# Mutating a minibinder against a bacterial HPt domain-containing protein

Target, an HPt domain-containing protein from bacteria: MFDNIFDWNLAISRAGGNKDLAHELTGLLAETIKELKPKISEAWASGQIDIASQLTHKLHGGVAYTGAQALQAAAKKFEQATKAGSKDASTYEELYNAMLAFETFVKELD

Starting minibinder: SEDRKDYIIIFAAARYLAYEKGIPLEADKIRDIKEEAKEEASNREEKIEKAAELLKEKGLLDVDKEEFKEEAEEVLKLIER

Backbone model:
Amino acid sequence: MFDNIFDWNLAISRAGGNKDLAHELTGLLAETIKELKPKISEAWASGQIDIASQLTHKLHGGVAYTGAQALQAAAKKFEQATKAGSKDASTYEELYNAMLAFETFVKELD
Amino acid sequence: SEDRKDYIIIFAAARYLAYEKGIPLEADKIRDIKEEAKEEASNREEKIEKAAELLKEKGLLDVDKEEFKEEAEEVLKLIER
Repeated sequence: MFDNIFDWNLAISRAGGNKDLAHELTGLLAETIKELKPKISEAWASGQIDIASQLTHKLHGGVAYTGAQALQAAAKKFEQATKAGSKDASTYEELYNAMLAFETFVKELD
Repeated sequence: SEDRKDYIIIFAAARYLAYEKGIPLEADKIRDIKEEAKEEASNREEKIEKAAELLKEKGLLDVDKEEFKEEAEEVLKLIER
């Protein structure tokens, strides 16, 4: 269900109706994920949940100007859990899978 | 274009910092800020600094120049990867 992964109407609205800007910002998020995904994964694997939470917060802020709804929800959930001190792997797995789904989505764009 | 890059940098930095601070900031307001900064600046760094000044002056986003420049620099790095 790619509508849950990305909503172009939302992305365009967040870009003030500018379709070209919405497309550019979607690409910017993909670049952000290339940088942050391995860092989040390493921090989580090392038990550095405060660092993983901080990196996810930065990712979450970047998602807020696009249409990546599933990633936005997963990032919020993981950040809330880690701020509460949770080491529960389920929110991490959800975030990681959402990042992969978004990357697959971007690869299928023109 | 360099103008489009300037817009992307200012837009992303402003939206990110507004998100950080929990402040609603409309896209059209950011566009207006960017165009006004363009009229008064000779280069990208000056445009970014002026955009930060205008955002604060107009009550749109309480941000200082160094904070805004830092975020804009991060966006630039991502664009140029």

All structures and binding outcomes here are computer predictions, not laboratory measurements.

## Round 1: tyrosine 19 to glutamate, arginine 31 to proline

The binder's Tyr19, on helix 1, hydrogen-bonds to target His60 and lies against His60, Gly61 and Ala64. Its Arg31, on helix 2, only grazes target Gly16.

Together the mutations are predicted to be harmful, so the starting design remains the current lead. Glu19 reaches only Ala64, Pro31 makes no lasting contact, and binder Arg15 loses its hydrogen bond to the backbone of target Arg14. Losing the ring or straining a helix with proline could each be responsible.

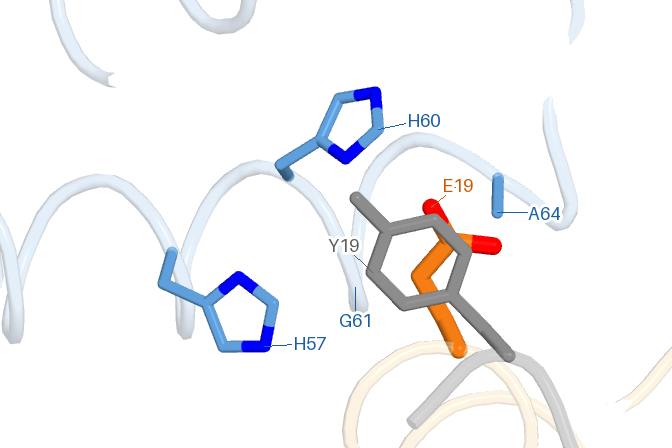
Tyrosine 19 to glutamate beside target His57, His60, Gly61 and Ala64, with the old side chain gray, the new one orange and target residues blue. Only one of the repeated predictions is pictured each time, with dashes for its possible hydrogen bonds; only those that persist from model to model count as bonds in the text.

## Round 2: tyrosine 7 to leucine

Binder Tyr7, on helix 1, rests against target Leu21.

The swap is predicted to be harmless, and the current lead stands. Leu7 keeps the contact, suggesting that Leu21 needs no aromatic partner here.

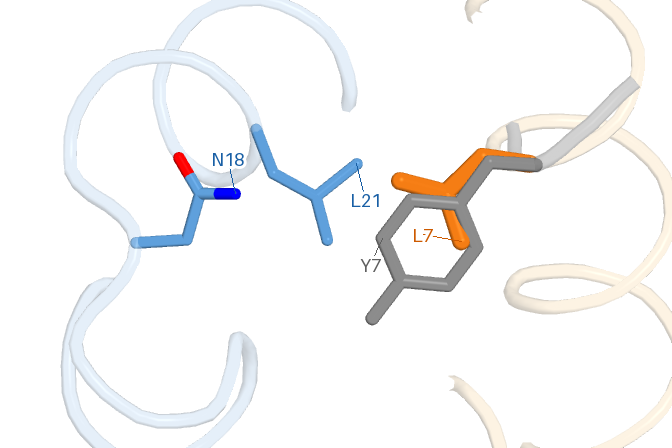
Tyrosine 7 to leucine, with target Asn18 and Leu21.

## Round 3: isoleucine 8 to methionine

Next along helix 1, binder Ile8 leans on target Glu24.

Methionine is predicted to be harmless but is not kept. It reaches target Leu21 as well as Glu24, while elsewhere the binder gains contact with His57 and loses some with Tyr65 and Ala64. These shifts may simply cancel.

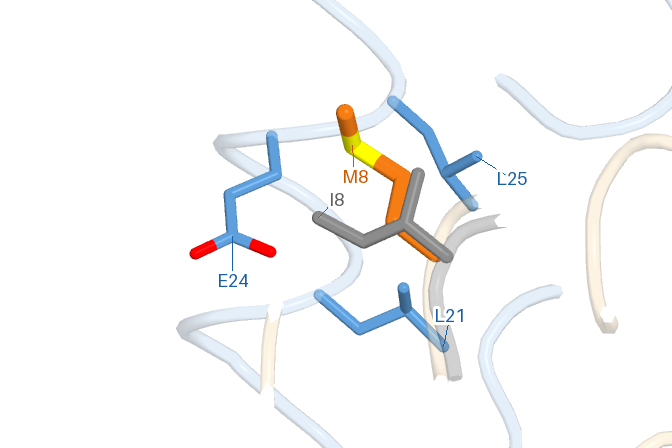
Isoleucine 8 to methionine, with target Leu21, Glu24 and Leu25.

## Round 4: tyrosine 7 to arginine

Binder Tyr7, the neighbor of target Leu21, now becomes a charged residue.

This too is predicted to be harmless, leaving the current lead in place. Arg7 still lies against Leu21 and forms a salt bridge with target Glu24. Exposed salt bridges often add little, because water already solvates both charges well.

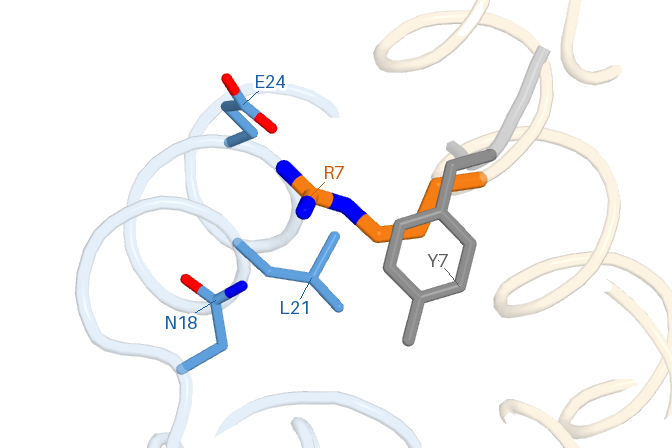
Tyrosine 7 to arginine, with target Asn18, Leu21 and Glu24.

## Round 5: phenylalanine 11 to arginine, alanine 27 to serine

Binder Phe11, on helix 1, nestles among target Ala15, Leu21 and Leu25. Binder Ala27, on helix 2, brushes target Arg14, Ala15 and Gly16.

The pair is predicted to be very harmful and is dropped. The binder can no longer be placed reliably on the target. Pushing a charge into a nonpolar patch is a plausible cause, though the serine's share is unknown.

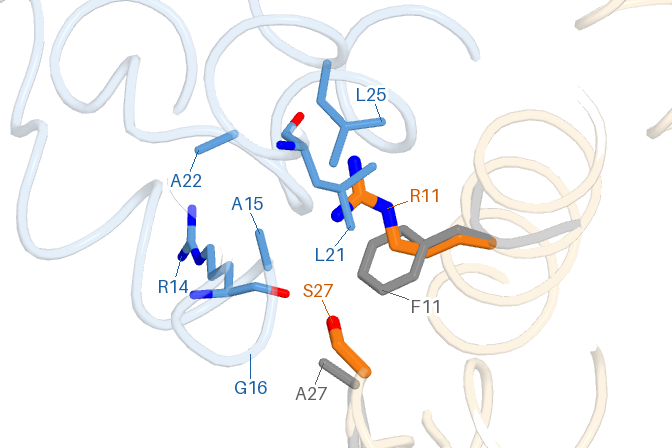
Phenylalanine 11 to arginine and alanine 27 to serine, laid onto the earlier design's pose, with target Arg14, Ala15, Gly16, Leu21, Ala22 and Leu25.

## Round 6: phenylalanine 11 to threonine, valine 75 to isoleucine

Binder Phe11 covers the target's Ala15, Leu21 and Leu25, while binder Val75, on helix 4, meets target Leu28.

The combination is predicted to be harmful, so neither mutation stays. Thr11 only skims Leu25, and Ile75 has no consistent partner. Threonine may be too small to replace the ring, but the two effects cannot be separated.

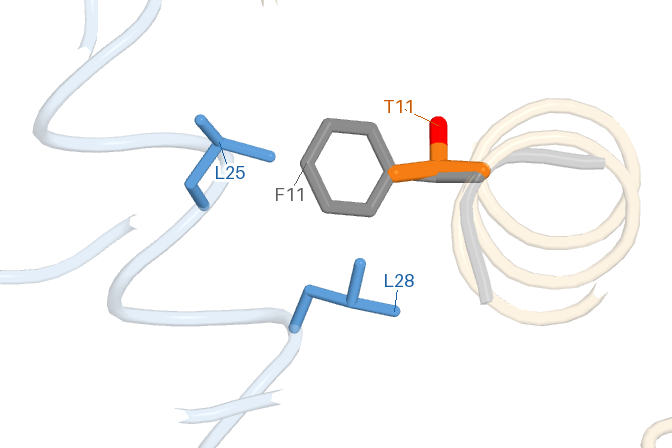
Phenylalanine 11 to threonine, with the old binder laid onto the new pose, near target Leu25 and Leu28.

## Round 7: glutamate 20 to leucine

On helix 1, binder Glu20 touches target His57 and hydrogen-bonds to it.

Leucine is predicted to be harmless, and the current lead is unchanged. Leu20 makes only glancing contact with His57, so the hydrogen bond was probably worth little.

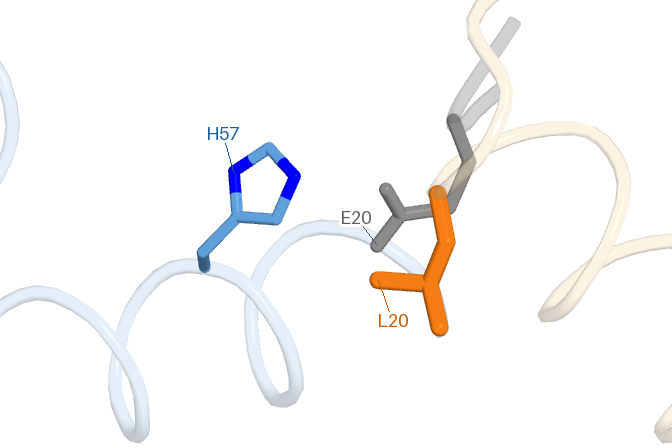
Glutamate 20 to leucine, with target His57.

## Round 8: alanine 12 to valine, arginine 31 to lysine

Binder Ala12 sits on helix 1 against target Tyr65, and binder Arg31 is just within reach of target Gly16.

These mutations are predicted to be harmless and are not adopted. Val12 adds contact with target Leu28, but binder Val75 loses it, perhaps an even trade. Lys31 has no stable hold on the target.

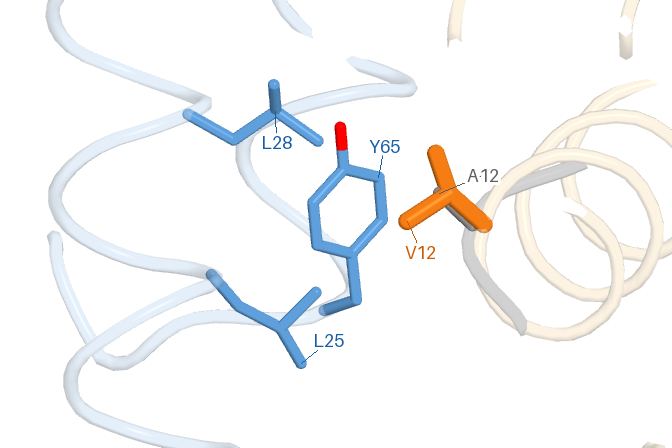
Alanine 12 to valine, with target Leu25, Leu28 and Tyr65.

## Round 9: tyrosine 16 to glutamine

Binder Tyr16, on helix 1, lies across target Lys58 and Gly61.

Glutamine is predicted to be very helpful, and this design becomes the current lead. Gln16 stays against Gly61 and hydrogen-bonds to the backbone of target Lys58 and Gly62. Glycines leave the main chain accessible, and a slim amide probably suits that surface better than a bulky ring. Binder Tyr19 also gains contact with target His57.

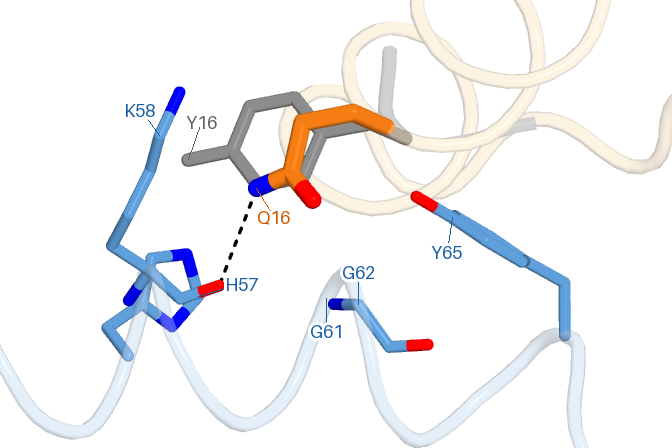
Tyrosine 16 to glutamine, with target His57, Lys58, Gly61, Gly62 and Tyr65.

## Round 10: arginine 4 to leucine

Near the start of helix 1, binder Arg4 forms a salt bridge with target Glu24.

The mutation is predicted to be harmless, and the Gln16 design remains the current lead. Leu4 lightly brushes target Asp20, Leu21 and Glu24. As in round 4, a salt bridge to Glu24 seems to matter little.

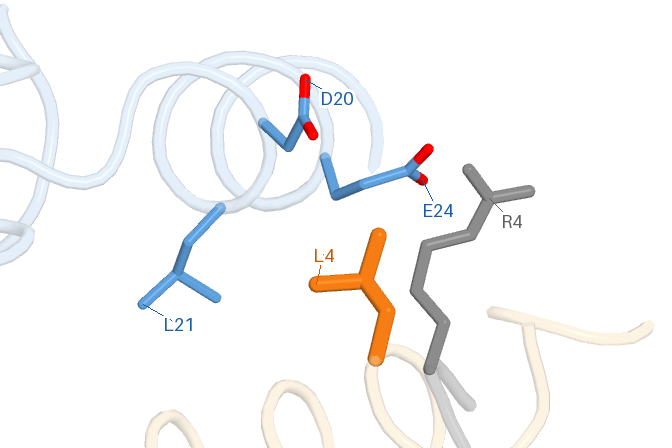
Arginine 4 to leucine, with target Asp20, Leu21 and Glu24.

## Round 11: arginine 4 to leucine, tyrosine 19 to phenylalanine

Binder Arg4 pairs with target Glu24. Binder Tyr19 rests on target His57, His60 and Gly61, with a hydrogen bond to His60.

Together the mutations are predicted to be helpful, and both enter the current lead. Leu4 now settles against Asp20, Leu21 and Glu24, while Phe19 keeps the ring's contacts without the hydrogen bond. Since Leu4 alone made no difference, the gain points to Phe19, at least alongside Leu4. The hydroxyl may have cost more to strip of water than its bond repaid.

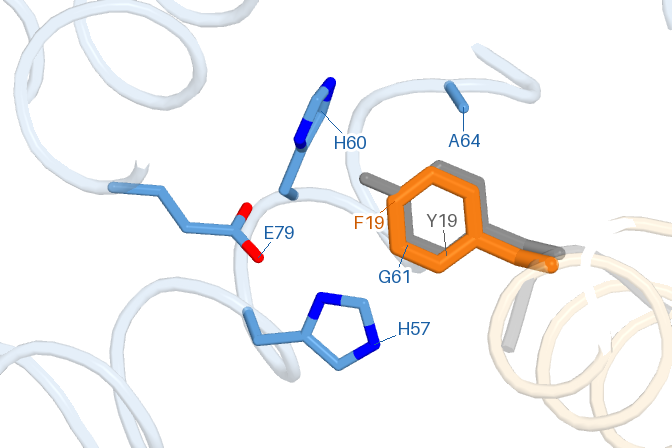
Tyrosine 19 to phenylalanine, with target His57, His60, Gly61, Ala64 and Glu79.

## Round 12: phenylalanine 11 to histidine

In the current lead, binder Phe11 is surrounded by target Ala15, Leu21, Leu25 and Tyr65.

Histidine is predicted to be very harmful, and Phe11 stays. No dependable bound arrangement emerges for the variant. This single mutation isolates position 11 and suggests that a smaller, polar ring cannot serve this hydrophobic patch. Rounds 5 and 6 fit the same reading.

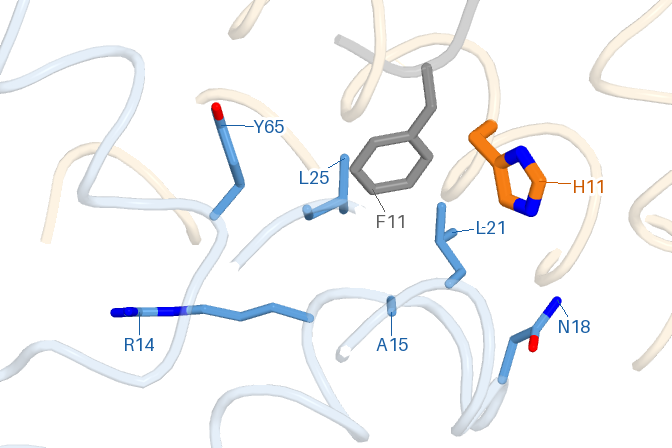
Phenylalanine 11 to histidine, with target Arg14, Ala15, Asn18, Leu21, Leu25 and Tyr65.

## Round 13: valine 75 to alanine

Binder Val75 touches target Leu28 from helix 4.

Trimming it is predicted to be harmless, and the current lead keeps its valine. Ala75 hardly reaches Leu28, but binder Ile79 now makes contact there and may compensate.

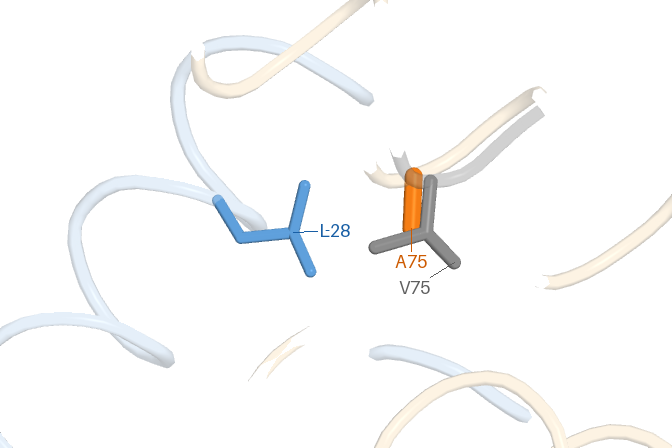
Valine 75 to alanine, with target Leu28.

## Round 14: glutamate 20 to arginine

Binder Glu20 now has only faint contact with target His57 and Lys58.

Reversing its charge is predicted to be harmful, so the glutamate remains. Arg20 merely grazes His57, and the contacts do not explain the loss. Repulsion from Lys58 is possible, and would fit the earlier tolerance of uncharged leucine.

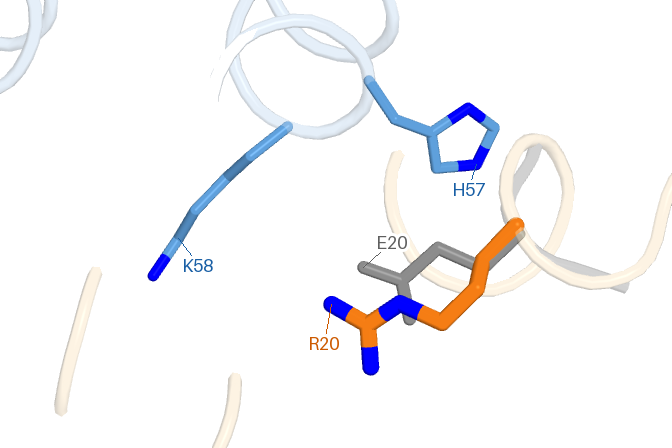
Glutamate 20 to arginine, with target His57 and Lys58.

## Round 15: isoleucine 8 to threonine

In the current lead, binder Ile8 lies against target Leu21 and Glu24.

Threonine is predicted to be helpful and is carried forward. Thr8 touches only Glu24, so added contact cannot account for the gain. A small polar side chain may sit more comfortably beside that carboxylate than isoleucine or methionine does.

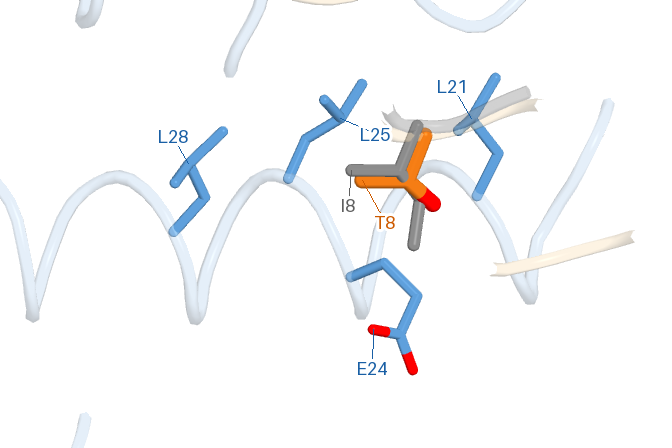
Isoleucine 8 to threonine, with target Leu21, Glu24, Leu25 and Leu28.

## Round 16: glutamine 16 to alanine

Binder Gln16 fits against target Lys58 and Gly61 and hydrogen-bonds to the backbone of Gly62.

Alanine is predicted to be harmful, and the current lead holds. Ala16 makes no persistent contact. Binder Phe11 also loses target Tyr65, and binder Glu71 loses a salt bridge to target Lys58. Glutamine therefore seems to contribute through its own interactions, beyond being slimmer than tyrosine.

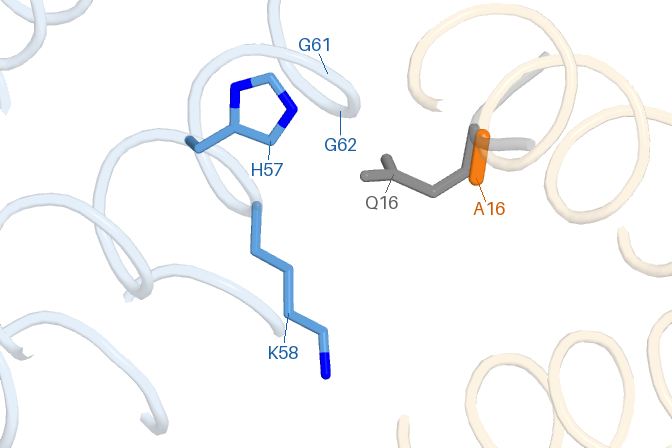
Glutamine 16 to alanine, with target His57, Lys58, Gly61 and Gly62.

## The final design

The best design, from round 15, carries arginine 4 to leucine, isoleucine 8 to threonine, tyrosine 16 to glutamine and tyrosine 19 to phenylalanine. It is predicted to bind far better than the starting design, with a confidently modelled interface.

Final sequence: SEDLKDYTIIFAAARQLAFEKGIPLEADKIRDIKEEAKEEASNREEKIEKAAELLKEKGLLDVDKEEFKEEAEEVLKLIER

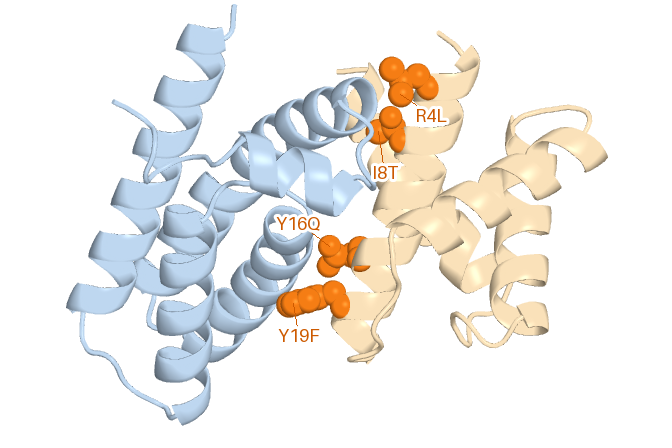
The whole final complex, with the target pale blue, the binder pale orange and the side chains that differ from the start as orange spheres.

## What this target wants from a binder

The predictions favor an interface carried mainly by binder positions 11, 16 and 19 on helix 1. Position 11 calls for a large nonpolar ring against target Ala15, Leu21, Leu25 and Tyr65. Position 16 does best with glutamine, which hydrogen-bonds to the target backbone at Gly62. Phenylalanine suits position 19, over target His57, His60 and Gly61, and a small polar threonine suits position 8, beside target Glu24.

Binder positions 4, 7 and 75 are more forgiving, and salt bridges to target Glu24 bring no clear predicted benefit. Binder Arg15 meets the backbone of target Arg14, Leu78 meets target Leu28, Glu31 and Thr32, and Glu71 and Glu74 pair with target Lys58, but none of these binder residues was mutated to test its importance.

The predictions argue against polar or charged replacements at binder position 11, tyrosine or alanine at 16, and arginine at 20. Glutamate at 19 and proline at 31 are also suspect, though they were tried only together.